Student: The binder covers a patch of loops and neighbouring helices on a Dabb family protein from Nocardioides. It is an antibody Fv, numbered sequentially along each chain.

Target: MSNDRVLRHVILFRLHEGADADRALELLRSFRPPGTLKWVIERSVDERKGVVIVEDSTFVDEAALDAFRVSPDHAEAVAFMRDNADWTVGDWWE

Starting design: VH: QVQLVQSGAEVKKPGASVKVSCKASGYTSPNAEVHWVRQAPGQGLEWMGRIYPDDGITKYAPRLQDRVTMTRDTSTSTVYMELSSLRSEDTAVYYCARQEYSGSGSKFVWGQGTTVTVSS VL: DVVMTQSPLSLPVTLGQPASISCKSSQSFLYAGASAYINWFQQRPGQSPRRLIYKASTRASGVPDRFSGSGSGTDFTLKISRVEAEDVGVYYCMQYLASPSTFGQGTRLEIK

Here is the predicted structure of the unmutated complex.
């Protein structure tokens, strides 16, 4: 495997009806993990099927993404989103 | 190779603010984190916080978060650390350190340090 | 805060002899990627620090092979196989997995 490849980590969060979108954005934006080359948290312009928040990130390697997943600095965001959204994850090497 | 050049030494009175700059020159990666670390005379290293130069997102040490602000100017490849409400305990050498990410490995480069003296 | 505890704090060594510096964390870094956030720095007298080791065990570019790092979980070690005069200085471990990032207290290496 190439040492030059980076790991794209993209999540689309579809918020439940009535969920607080501003709070979701605040929590997700509050912590940018170490090892990120790209960190974008935005509300989708297209809302025809509900409110969607996009997490579009790029990690230098898999270790950086693994560390992010278990970081206590991310835990509150995870808990909020678990209660207030469904999501789909796309991870790929570039 | 990237080089970090910091602004010159400062002498301040208690209650004042100081703003230290850190300019990256030479070949630089757009993908970097910049840390600020200080060292009081005869003491160890204390992490103050970090800033991502590309989007300006920061994280500060909780002990300093009410007094520290980190900013950047992407057009000049410069980051700044401002510490307000200075106390004599803030006398230290202030370092910036730049973590760059690349496919061939990791680079971590320190600036030369900026002495800040806080005295009445 | 994750506390990084170094020992010894003062390390006198005879030239040509090995040296070993311990760094222990108050929280475990047991999962596969966590050690990637352990650094070792050297600060020679009157100079800025420089990185010796990253990811707990990977030597930084330009660092002599007499320096090595090891460890996982809570226990990390920096070793110098044969101490040279230029190795005088203070050595720091650092973690930056958890915020705030934290350094050990430093180990002052001196020649006997």
């Amino acid at each position: 495997m190439s040492n030059d490849r980076v790991l794209r980590h993209v999540i689309l969060f579809r918020l439940h009806e009535g969920a607080d979108a501003d709070r979701a954005l605040e929590l997700l934006r509050s912590f940018r993990p170490p090892g990120t080359l790209k960190w974008v948290i935005e509300r989708s312009v297209d809302e025809r099927k509900g409110v969607v928040i996009v997490e579009d990130s790029t990690f230098v390697d898999e270790a950086a993404l693994d560390a992010f997943r278990v970081s206590p600095d991310h835990a509150e965001a995870v808990a909020f989103m678990r209660d207030n959204a469904d999501w789909t994850v796309g991870d790929w090497w570039e | 190779q990237v080089q970090l050049v910091q602004s010159g030494a400062e002498v301040k009175k208690p209650g004042a603010s100081v703003k230290v700059s850190c300019k990256a020159s030479g070949y630089t990666s757009p993908n970097a984190e910049v840390h600020w670390v200080r060292q009081a005379p005869g003491q160890g290293l204390e992490w103050m916080g970090r800033i991502y130069p590309d989007d300006g997102i920061t994280k500060y040490a909780p002990r300093l978060q009410d007094r520290v602000t980190m900013t950047r100017d992407t057009s000049t490849s410069t980051v700044y650390m401002e510490l307000s409400s200075l106390r004599s305990e803030d006398t230290a050498v202030y370092y910036c350190a730049r973590q760059e990410y690349s496919g061939s490995g990791s680079k971590f480069v320190w600036g030369q340090g900026t002495t800040v003296t806080v005295s009445s | 805060d994750v506390v990084m505890t170094q020992s010894p704090l003062s390390l006198p060594v005879t030239l040509g002899q090995p040296a070993s510096i311990s760094c222990k964390s108050s929280q475990s870094f047991l999962y596969a990627g966590a050690s990637a956030y352990i650094n070792w720095f050297q600060q020679r007298p009157g100079q800025s620090p420089r990185r010796l080791i990253y990811k707990a065990s990977t030597r930084a570019s330009g660092v002599p092979d007499r320096f090595s790092g090891s460890g996982s979980g809570t226990d990390f070690t920096l070793k110098i196989s044969r101490v040279e005069a230029e190795d005088v200085g203070v050595y720091y471990c650092m973690q930056y997995l958890a915020s705030p990032s934290t350094f050990g207290q430093g180990t002052r290496l001196e020649i006997k």

What holds them together?

Tutor: The heavy chain surrounds the loop from target R32 to G35, while the light chain lies along target D61 to D73. All structures and effects here are computed predictions, unverified by measurement. Each trial is compared with the parent, the best design so far, and only improvements carry forward.

Student: If the parent acquires heavy R50->M, which way does binding move?

Tutor: Sharply downward, the prediction says. Heavy R50 hydrogen-bonds to the backbone of target R32 and rests against P34. The variant cannot be placed reliably, perhaps because methionine offers that backbone no hydrogen-bond donor.

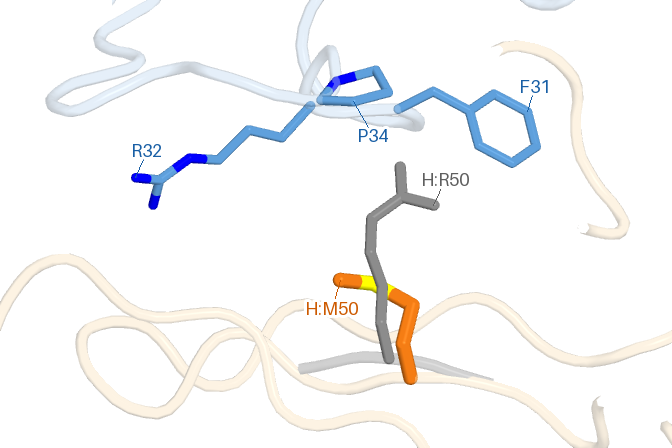
Heavy R50->M is shown near target F31, R32 and P34, with the old side chain gray, the new one orange and target residues blue. Here and below, any dashes link polar atoms that lie close in one sampled model; the text goes by what most predictions agree on, which may be fewer bonds.

Student: What verdict would you give heavy Y52->Q?

Tutor: Neutral; predicted binding is flat. Glutamine still lies against target R32 but drops tyrosine's hydrogen bond to the target P33 backbone. Heavy K59 also loses its salt bridge to target D73, while heavy E33 gains contact with target P34, possibly compensating.

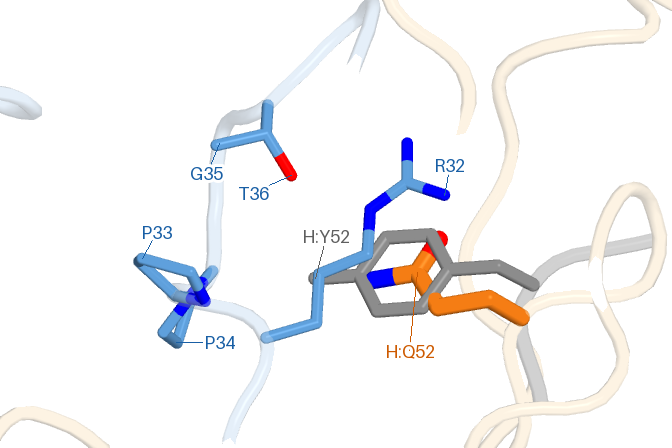
Heavy Y52->Q is shown beside target R32 through T36.

Student: Is binding preserved with heavy D55->E?

Tutor: No, it is predicted to fall steeply. Aspartate forms a salt bridge with target R32, and the variant has no dependable modelled arrangement. Glutamate keeps the charge, so its extra length may be the difficulty.

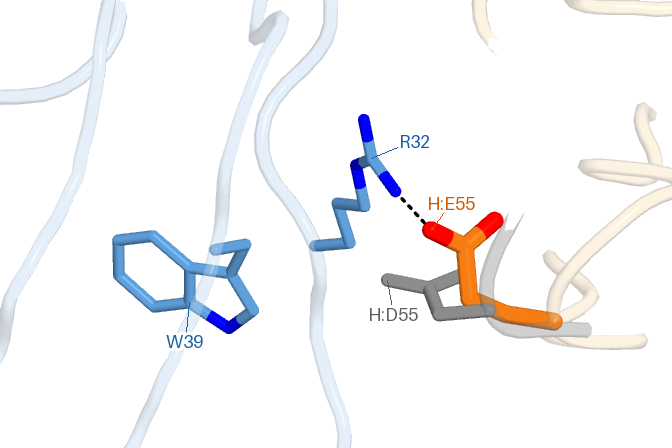
Heavy D55->E is shown with target R32 and W39.

Student: What does heavy D55->L + heavy K59->R do to the strength of the complex?

Tutor: Greatly weakens it, in the model. The original residues form salt bridges with target R32 and D73 respectively. Leucine removes a charge and arginine reshapes one, but with no trustworthy structure for the pair, neither can be blamed alone.

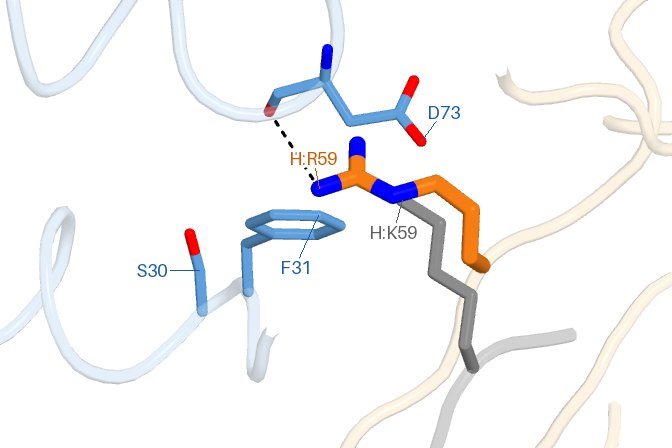
Heavy K59->R is shown near target S30, F31 and D73.

Student: Suppose the parent takes heavy G103->P. Where does binding go?

Tutor: Upward, by prediction, so this becomes the parent. Glycine in CDR-H3 only grazes target D4, whereas proline sits against target N3, D4 and V6. Its ring plausibly adds contact surface and may also stiffen the binder's loop.

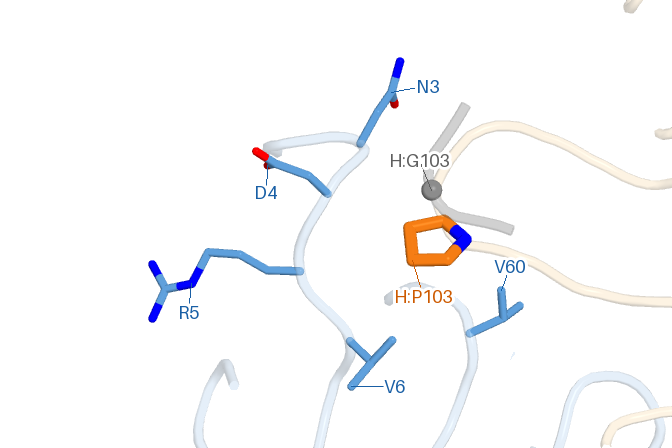
Heavy G103->P is shown with target N3 through V6 and V60.

Student: How would you judge light L97->I + light S99->K?

Tutor: Very unfavourable; computed binding drops far. In CDR-L3, leucine touches target A67, and serine hydrogen-bonds to target D73 through both backbone and side chain. The variant finds no convincing placement. Altered branching or lysine's bulk could be responsible.

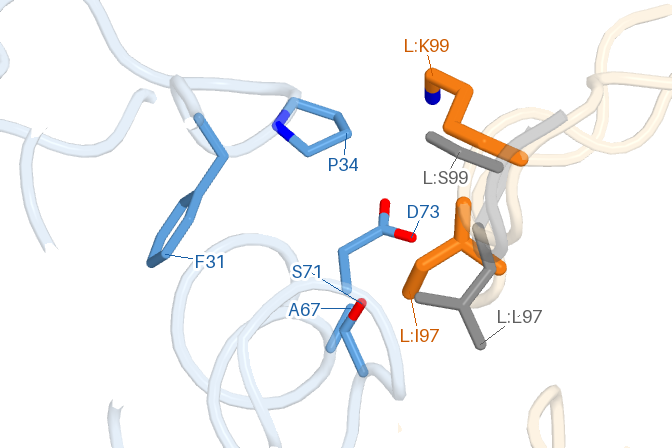
Light L97->I + light S99->K is shown near target P34, A67, S71 and D73.

Student: Does binding survive heavy R50->K?

Tutor: Yes, it is predicted to be essentially preserved. Arginine's hydrogen bond to the target R32 backbone gives way to faint contact with target R32 and P34. Given methionine's result, charge or polarity may matter more than that particular bond.

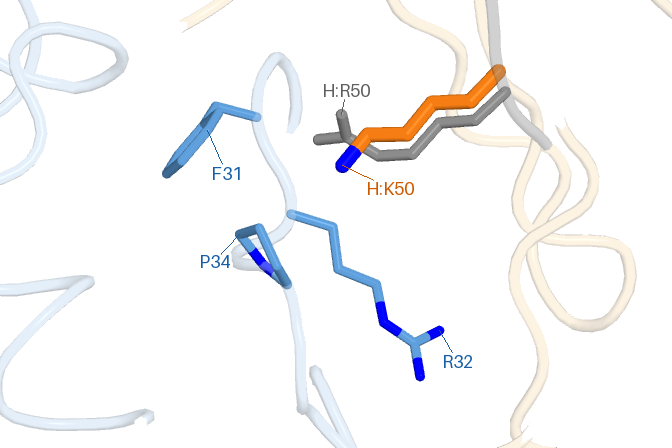
Heavy R50->K is shown beside target F31, R32 and P34.

Student: How does heavy Y101->S affect the strength of the complex?

Tutor: No notable change is expected. Tyrosine touches target G35 and V60 and hydrogen-bonds to the G35 backbone. Serine keeps only the V60 contact, suggesting the large ring is dispensable.

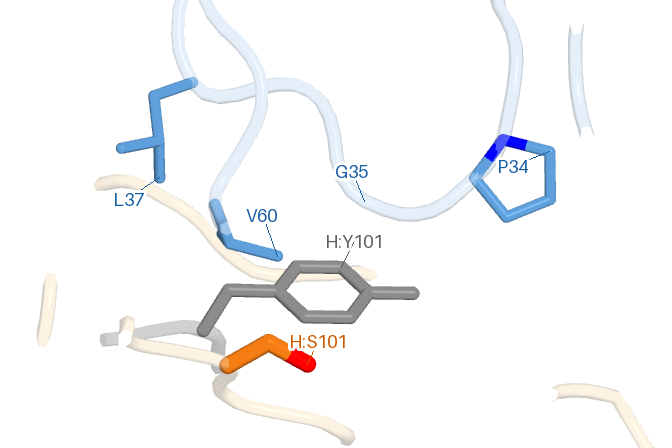
Heavy Y101->S is shown with target P34, G35, L37 and V60.

Student: Which direction would binding take with light Y37->F?

Tutor: Probably neither; the prediction is flat. Removing this CDR-L1 hydroxyl loses hydrogen bonds to the backbone of target A63 and A64. The ring's contacts shift from target A63 and A67 to P34, A64 and A67, so nonpolar contact may offset the loss.

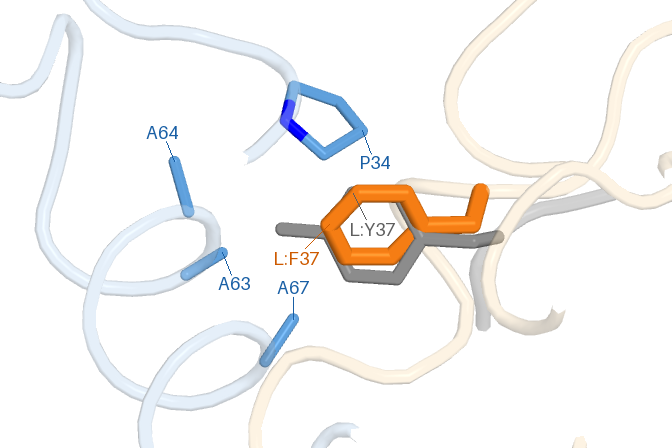
Light Y37->F is shown near target P34, A63, A64 and A67.

Student: What is your verdict on light A36->T + light L97->F?

Tutor: Favourable; predicted binding rises, and both substitutions join the parent. Leucine reaches target A67, while phenylalanine also covers V70 and P72, a nonpolar patch suited to a broad ring. Neither residue at light 36 touches the target consistently, but nothing separates the two contributions.

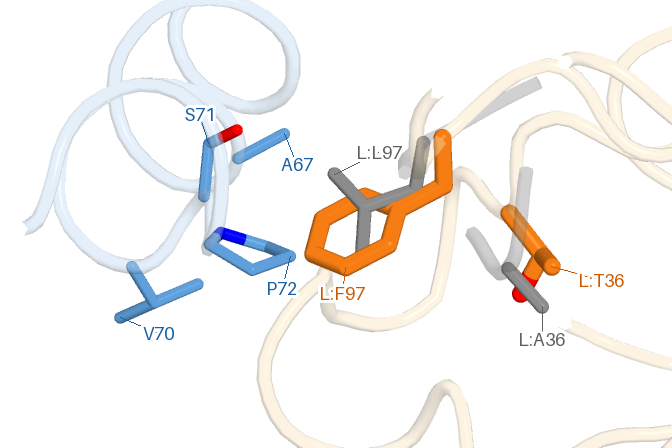
Light A36->T + light L97->F is shown with target A67, V70, S71 and P72.

Student: Is binding maintained with heavy I57->K + light Y37->F?

Tutor: No, modelled binding is reduced. Heavy 57 leaves target R32 for W39. Light 37 loses its hydrogen bond to the target P34 backbone in this parent, though its ring touches P34, A64 and A67. The heavy K59 bridge to target D73 also goes. Light Y37->F was neutral earlier, so I suspect lysine's positive charge beside target R32, although the parent has since changed.

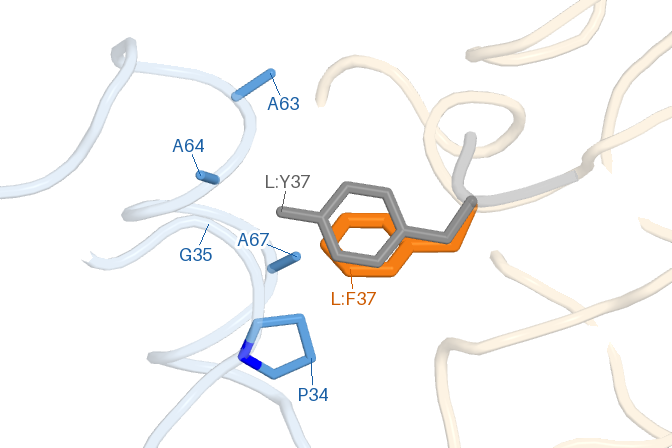
Light Y37->F is shown beside target P34, G35, A63, A64 and A67.

Student: What does heavy Y101->F do to the complex?

Tutor: Nothing notable to its predicted strength. The ring still meets target P34, G35 and V60, without the hydrogen bond to the G35 backbone, and heavy P103 gains contact with target R5 and V60. As with serine, that bond appears optional.

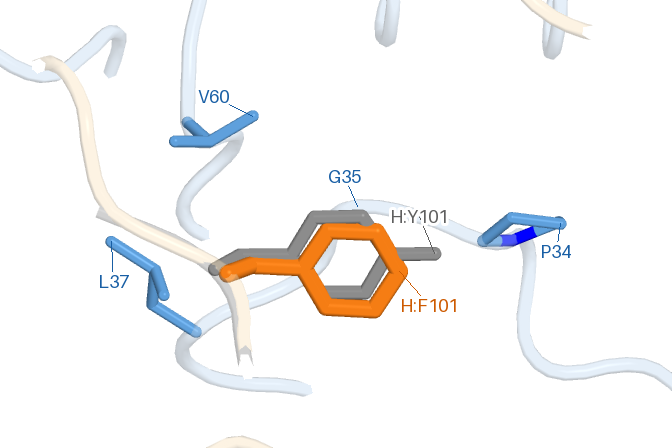
Heavy Y101->F is shown near target P34, G35, L37 and V60.

Student: If the parent acquires heavy R50->Y + light S99->Y, where does binding move?

Tutor: Downward, by prediction. Heavy Y50 keeps the bond to the target R32 backbone, but light Y99 holds target D73 only through its own backbone. Heavy K59 trades its bridge to target D73 for a bond to the target S30 backbone, and light Y37 loses its bond to target P34, though heavy P103 gains target V60. A looser hold on target D73 may explain the decline, but neither substitution is isolated.

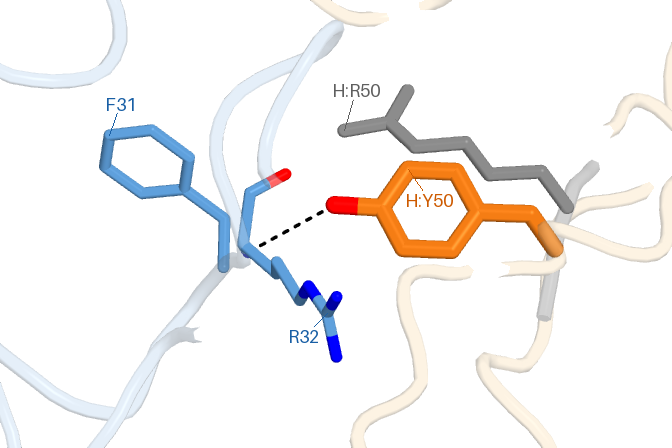
Heavy R50->Y is shown with target F31 and R32.

Student: How do you rate heavy D55->N?

Tutor: Neutral; computed binding stays level. Asparagine gives up the salt bridge and merely brushes target R32 and W39. Heavy Y52 loses a bond to the target R32 backbone, and heavy K59 its bridge to target D73. These losses do not explain the flat result. Compared with glutamate, it suggests that size matters more than charge here.

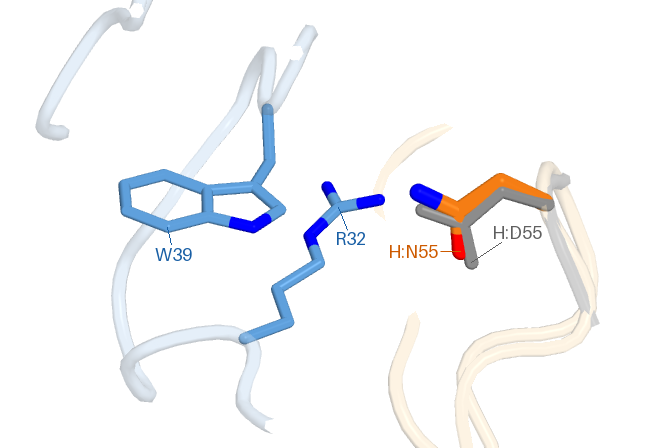
Heavy D55->N is shown beside target R32 and W39.

Student: Is binding preserved with heavy Y52->W?

Tutor: Preserved and improved, in the prediction, making this the parent. Tryptophan keeps tyrosine's contact with target R32 and the hydrogen bond to its backbone. The bond to target P33 disappears, as does light Y37's to target P34. The contacts alone do not explain the gain; a broader ring may lie better against arginine.

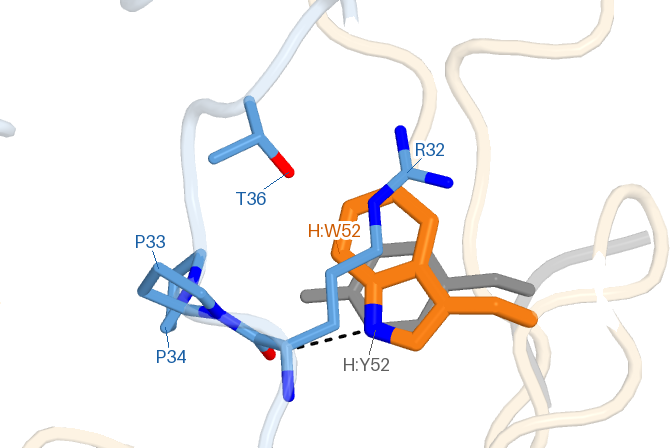
Heavy Y52->W is shown with target R32, P33, P34 and T36.

Student: Which design is best overall?

Tutor: The one carrying heavy Y52->W + heavy G103->P + light A36->T + light L97->F. It is predicted to bind far better than the start, with a confidently modelled interface.

Final design: VH: QVQLVQSGAEVKKPGASVKVSCKASGYTSPNAEVHWVRQAPGQGLEWMGRIWPDDGITKYAPRLQDRVTMTRDTSTSTVYMELSSLRSEDTAVYYCARQEYSPSGSKFVWGQGTTVTVSS VL: DVVMTQSPLSLPVTLGQPASISCKSSQSFLYAGASTYINWFQQRPGQSPRRLIYKASTRASGVPDRFSGSGSGTDFTLKISRVEAEDVGVYYCMQYFASPSTFGQGTRLEIK

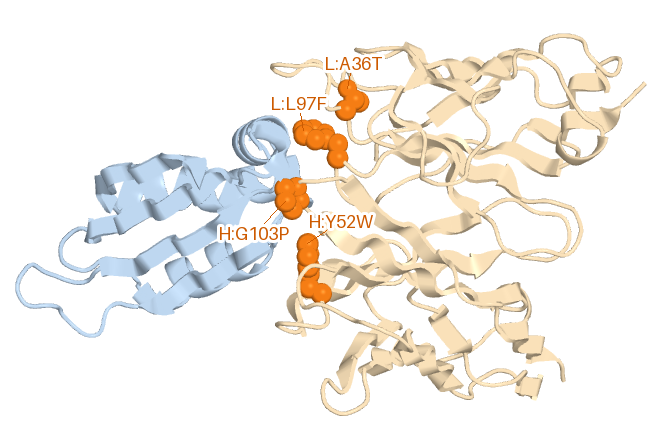
The whole final complex is shown with the target pale blue, the binder pale orange and side chains that differ from the start as orange spheres.

Student: So what does this target want from a binder?

Tutor: The predictions favour enclosing target R32 with tryptophan at heavy 52, acidic heavy D54, a short polar residue at heavy 55 and nonpolar heavy I57, with arginine or lysine nearby at heavy 50. They favour proline at heavy 103 against target D4 and V6, and phenylalanine at light 97, seen only alongside light T36, across target A67, V70 and P72. Light S99 and heavy K59 hold target D73, and light K55 pairs with target D61. Heavy 101 accepts serine or phenylalanine, and light 37 can spare its hydroxyl.

They argue against methionine at heavy 50 and glutamate at heavy 55. On the less certain evidence of paired substitutions, they also discourage leucine at heavy 55 with arginine at heavy 59, lysine at heavy 57, and bulky side chains at light 99.